Client: My starting design is an antibody Fv against a DUF493 family protein from a Flavobacteriales bacterium. How does it sit?

Target, possibly one domain of the protein: MRIFAADMDDEKREDLRQKLEAFHTWPSVYIYKFIFPTDIDKLAELKERFPEDVEYSLKSSSTGKYTSVTIKEMVLSADVIFQRYEDVSEIEGIISL

Starting Fv: VH: EVKLHQSGAELVNPGASVKISCKAPGYTSTEELTEWVKQRPGHGLEWIGEIVPFADWENYNEKFKDKATFTADTSSNTAYMQLSSLTSDDSAVYYCAKGYFAYWGQGTTVTVSS VL: DIELTQSPSSMYASLGERVTITCKASQDVYHQVNWFQQKPGKSPKTLIYHGLLLEDGVPSRFSGSGSGQDYSLIISSLEFEDMGIYYCLQSYDDEWTFGGGTKLELK

Consultant: Every structure and outcome here is a model's prediction, untested by experiment. Numbering is sequential along each chain; H: and L: mark the heavy and light chains, and unprefixed residues are the target's.

In CDR-H2, H:Trp57 lies against Ile35, Lys59 to Ser61 and Ser68, while H:Phe54 meets Ile95. L:Tyr30 and L:Tyr92 cover strand residue Ile31, L:His31 rests on Phe23 and His24, and CDR-L2 reaches Met1, Ile3 and the helix carrying Leu16.

Client: Would L:D94Q be a step backward for this binder?

Consultant: No, the prediction is more like standing still. This CDR-L3 aspartate only grazes Lys59. The longer, neutral glutamine leans on it and hydrogen-bonds to Ser68, without evident benefit, so the baseline stays.

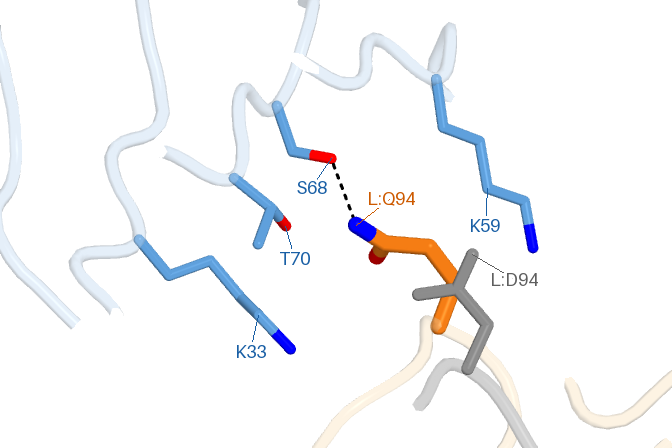
L:D94Q near Lys59 and Ser68, with the old side chain gray, the new one orange and target residues blue. Only one of the repeated predictions is pictured each time, with dashes for its possible hydrogen bonds; only those that persist from model to model count as bonds in the text.

Client: For binding, is H:W57V an upgrade or a downgrade?

Consultant: A large predicted upgrade, and our new baseline. Valine keeps Ile35, Lys59 and Ser61 but gives up Ser60 and Ser68. The pose shifts: H:Glu50 forms a salt bridge with Lys33, H:Glu31 reaches Ile95 and H:Leu33 reaches Leu97, though H:Asn59 loses its hydrogen bond to Lys59. The bulky tryptophan may have kept the heavy chain from settling in.

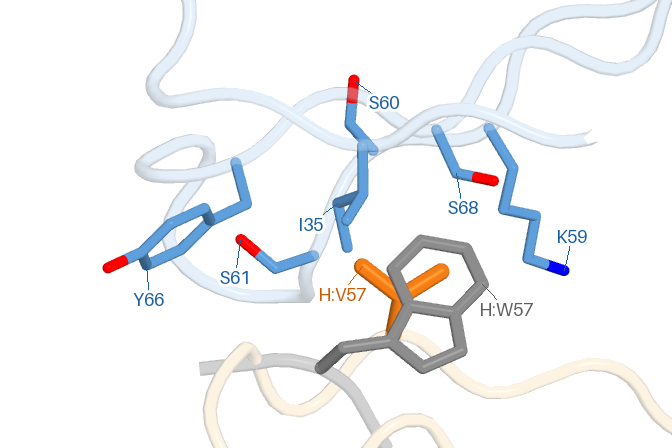
H:W57V beside Ile35, Lys59 and Ser61.

Client: Is L:H31Y worse at binding than the baseline?

Consultant: No, it is predicted to be better, and we keep it. In CDR-L1, histidine touches His24 and hydrogen-bonds to the Thr25 backbone. Tyrosine does both, extends to Ser28 and adds another hydrogen bond to Thr25. A longer ring with a polar tip seems to suit this loop.

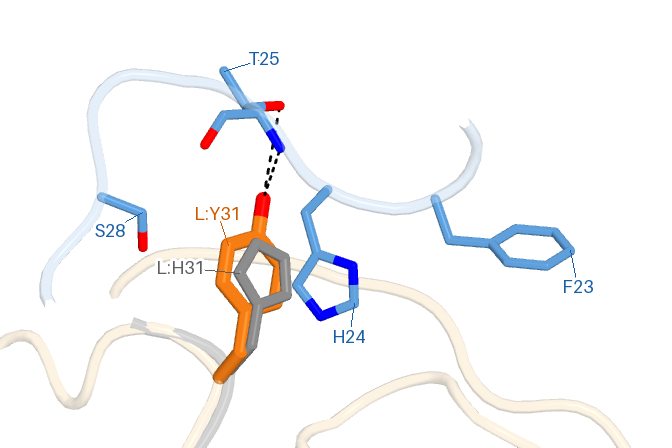
L:H31Y beside His24, Thr25 and Ser28.

Client: Would H:A102S set the binder back?

Consultant: No, predicted binding holds level. The CDR-H3 alanine has no lasting contact, and serine's hydroxyl offers a hydrogen bond to the Met1 backbone. A bond to a potentially mobile chain end may be worth little. We keep alanine.

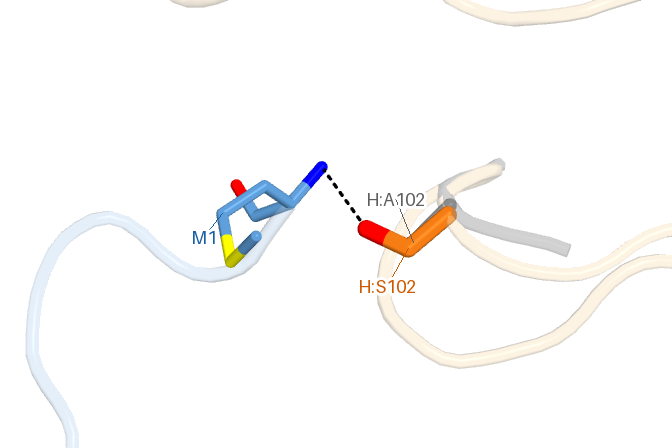
H:A102S near Met1.

Client: Is H:L33P/H:V52I/H:A55I an upgrade or a downgrade?

Consultant: A predicted downgrade, so we drop it. Proline in CDR-H1 still meets Leu97, and the CDR-H2 isoleucines keep their predecessors' partners, including Ile35. But H:Phe54 and H:Val57 lose Ile35, and H:Tyr100 loses Leu97. Added bulk may displace neighbours, though this candidate cannot single out a swap.

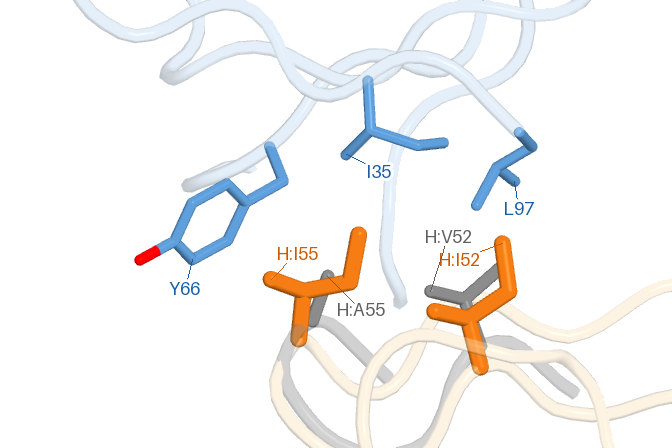
H:A55I and H:V52I among Ile35, Tyr66 and Leu97.

Client: Does L:H50A/L:L52D/L:Y92H bind worse than the baseline?

Consultant: Yes, far worse in the model, and it is set aside. In CDR-L2, alanine gives up L:His50's contact with Ile3 and hydrogen bonds to His24. L:Asp52 trades Phe23 and His24 for a salt bridge to Lys19, but sits near the like-charged Asp15. In CDR-L3, histidine meets Tyr30 instead of Val29, Ile31 and Lys72. The pose shifts and heavy-chain contacts with Ile35 and Ile95 slip, so the blame is hard to divide.

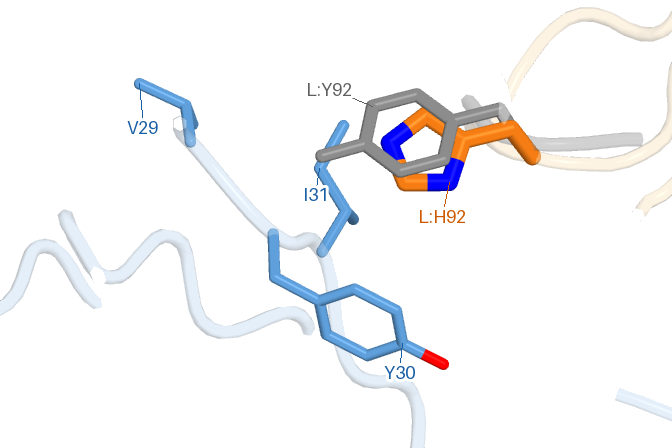
L:Y92H near Val29, Tyr30 and Ile31, with the old binder laid onto the new pose.

Client: Would H:V57T/L:Y31F/L:N34L be a step backward?

Consultant: Yes, predicted binding worsens sharply, and the baseline stands. This candidate cannot be placed reliably, so its contacts are unknown. Chemically, threonine brings a hydroxyl to where valine met Ile35, and phenylalanine removes one near Thr25. L:Asn34 had no regular target partner, but changing it could still matter.

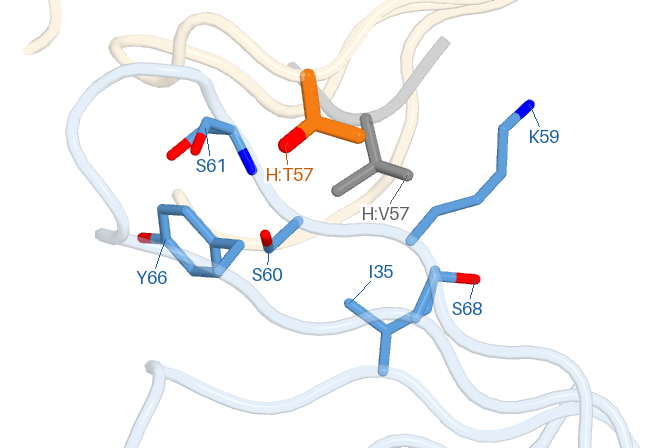
H:V57T with Ile35, Lys59 and Ser61.

Client: Is H:A55I alone an upgrade or a downgrade?

Consultant: A downgrade, by prediction, so alanine stays. Isoleucine touches Ile35 and Tyr66 just as alanine does, but H:Phe54 loses both and H:Glu31 loses Ile95. The larger side chain probably props the loop away, which could also explain the earlier combination containing it.

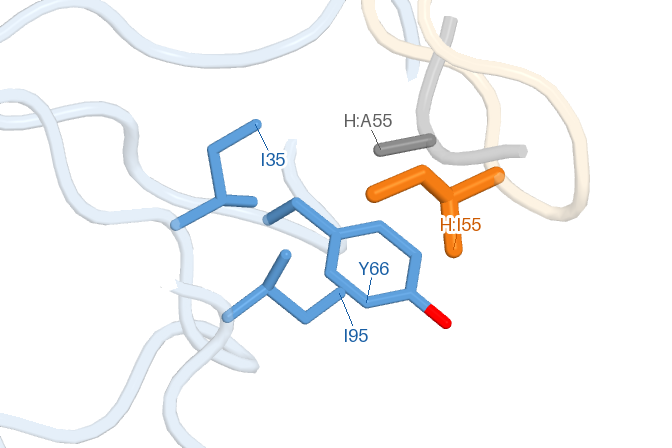
H:A55I beside Ile35, Tyr66 and Ile95.

Client: Is H:F54K/H:D56S/L:Y31G a poorer binder than the baseline?

Consultant: Yes, it is expected to be poorer, and we pass on it. Phenylalanine covers Ile35, Tyr66 and Ile95, whereas lysine only brushes Tyr66. H:Ser56, like the aspartate, skims Ser61 and Ser62. Glycine forfeits tyrosine's contact with Ser28 and bonds to Thr25. Losing either ring could account for the result.

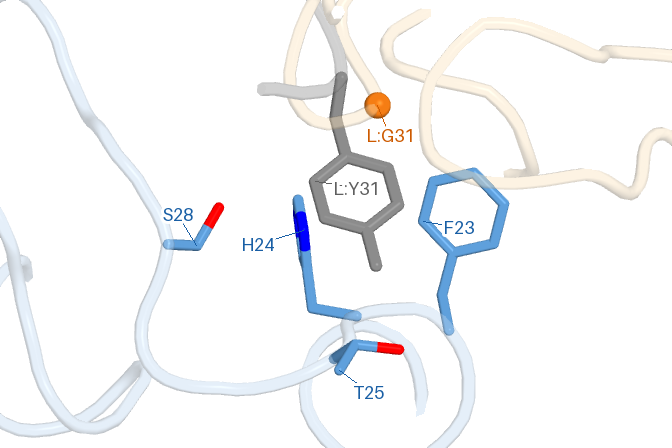
L:Y31G beside Phe23, His24, Thr25 and Ser28.

Client: Would H:V52F/H:F54Y/L:Y30M move us backward?

Consultant: Yes, modelled binding worsens, so the baseline holds. The Fv adopts a different pose. H:Phe52 keeps Ile35 but trades Leu97 for Ile95, and H:Tyr54 retains only Ile95. Methionine leaves L:Tyr30's partners, Ser28, Val29 and Met74, for Met1, His24, Trp26 and Tyr30. With so much moving, no one swap can be blamed.

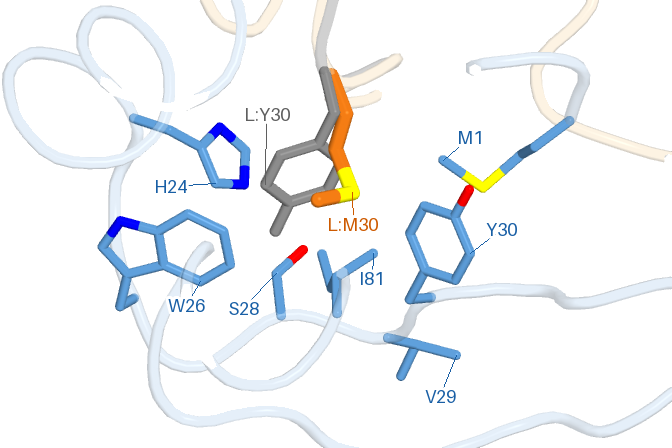
L:Y30M near His24, Trp26, Ser28 and Val29, with the old binder laid onto the new pose.

Client: Upgrade or downgrade for H:Y100D/L:L52I/L:D93T?

Consultant: Neither; a predicted sideways move, which we don't adopt. In CDR-H3, aspartate keeps Met1 but loses tyrosine's contacts with Arg2 and Leu97. Isoleucine meets Phe23 and His24 as leucine does, and threonine drops a faint touch on Lys72. The tyrosine ring may be dispensable, unless the other swaps compensate.

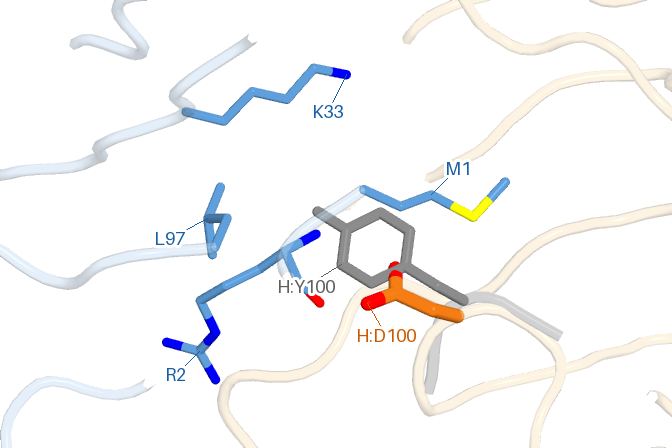
H:Y100D near Met1, Arg2 and Leu97.

Client: Is H:L33P on its own worse than the baseline?

Consultant: No, it is computed to be about equivalent, and leucine stays. Proline lets go of Leu97, while H:Val57 picks up Ser68. Leucine's contact with the target's last residue appears to matter little.

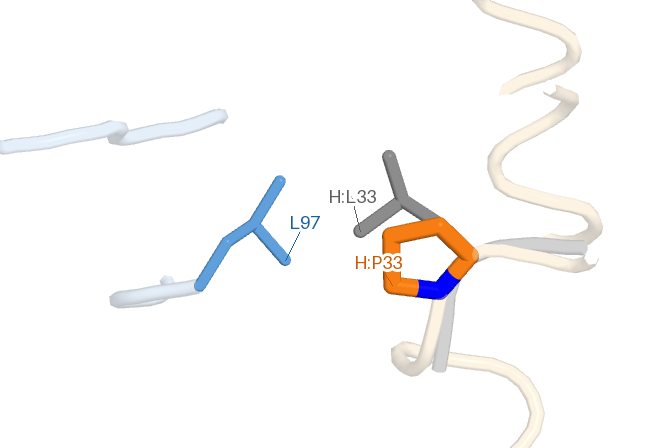
H:L33P near Leu97.

Client: Would L:Y31R be a step backward?

Consultant: Yes, predicted binding worsens, so we keep tyrosine. Arginine preserves the hydrogen bonds to Thr25 but not the contacts with His24 and Ser28, and L:His50 stops bonding to His24. A new salt bridge between L:Asp56 and Lys19 doesn't make up the difference. This suggests that tyrosine's ring matters beyond its hydrogen bonding.

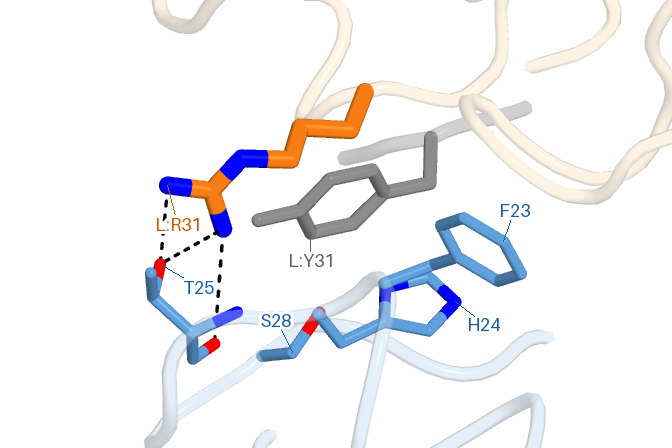
L:Y31R beside His24, Thr25 and Ser28.

Client: Is H:E31K/H:T34V/L:L52A an upgrade or a downgrade?

Consultant: A predicted upgrade, and it becomes the baseline. In CDR-H1, lysine rests on Ile95 as glutamate did, and neither threonine nor valine engages the target. L:Ala52 keeps Phe23 but releases His24. Nearby, L:Tyr31 gains Phe23, L:His50 gains Tyr30 and L:Leu53 gains Ile3, while L:His50 loses a backbone bond to His24. The smaller alanine may let the light chain settle, but the credit belongs to the set.

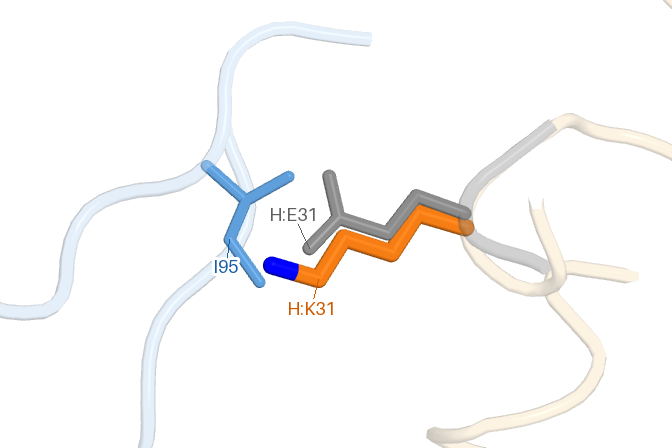
H:E31K beside Ile95.

Client: Does L:Y31W/L:S91G/L:Y92N bind worse than this baseline?

Consultant: Yes, the model has it worse, and we leave it. Tryptophan keeps Phe23 and His24 and touches Thr25, but loses Ser28 and the bond to Thr25's backbone. Glycine drops serine's slight contact with Ile31. Asparagine only grazes Ile31 and Lys72, where L:Tyr92 covers both plus Val29. Either tyrosine could be the costly loss.

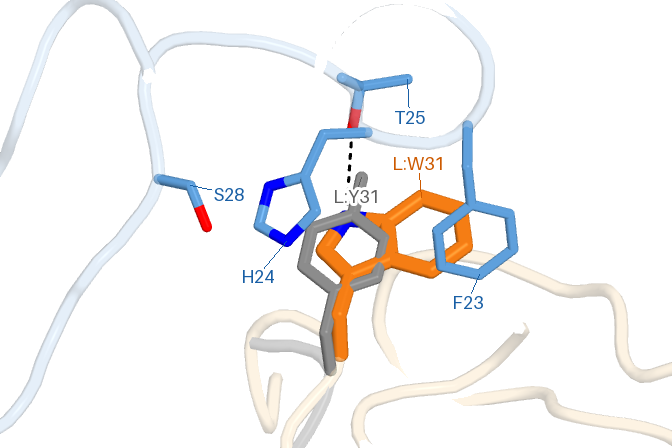
L:Y31W beside Phe23, His24, Thr25 and Ser28.

Client: Would H:Y100F be a step backward?

Consultant: No, more like standing still in the prediction, so tyrosine remains. Phenylalanine keeps Met1 but loses Leu97 and Arg2, including a backbone hydrogen bond. As with the aspartate candidate, those contacts seem to count for little.

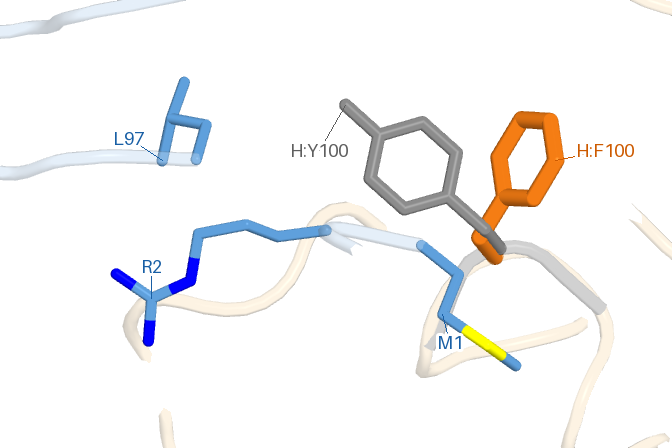
H:Y100F near Met1, Arg2 and Leu97.

Client: Which design comes out best overall?

Consultant: The one carrying H:E31K/H:T34V/H:W57V/L:H31Y/L:L52A. It is predicted to bind far better than the start, with a confidently modelled interface.

Final Fv: VH: EVKLHQSGAELVNPGASVKISCKAPGYTSTKELVEWVKQRPGHGLEWIGEIVPFADVENYNEKFKDKATFTADTSSNTAYMQLSSLTSDDSAVYYCAKGYFAYWGQGTTVTVSS VL: DIELTQSPSSMYASLGERVTITCKASQDVYYQVNWFQQKPGKSPKTLIYHGALLEDGVPSRFSGSGSGQDYSLIISSLEFEDMGIYYCLQSYDDEWTFGGGTKLELK

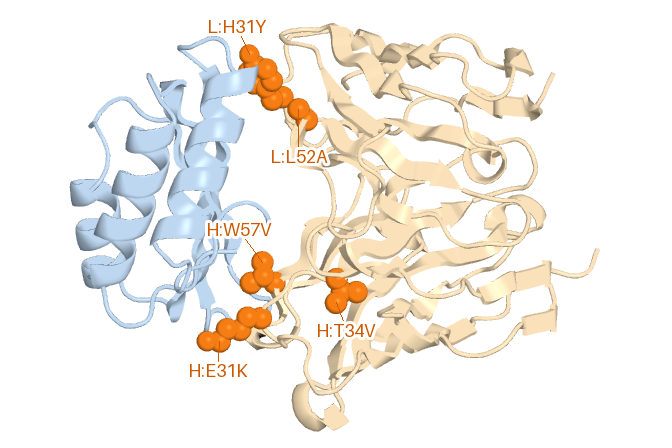
The final complex, target pale blue and binder pale orange, with side chains that differ from the start as orange spheres.

Client: So what does this target want from a binder?

Consultant: The predictions favor a close-fitting, largely hydrophobic CDR-H2 over Ile35, Tyr66 and Ile95, with compact H:Val57 and small H:Ala55 best supported. H:Phe54 spans that patch, and H:Glu50 pairs with Lys33. On the light chain they favor L:Tyr31, offering a ring for His24 and Ser28 and hydrogen bonding for Thr25. L:His50 at His24 and L:Tyr92 over Val29, Ile31 and Lys72 look worth keeping, and L:Ala52 suits Phe23, though these, like H:Phe54, were changed only in combinations.

They disfavor bulk at H:55 and H:57, arginine at L:31, and combinations that strip the contacting rings. H:33 and H:100 appear tolerant, and extra hydrogen bonds from L:94 or H:102 bring no clear predicted gain.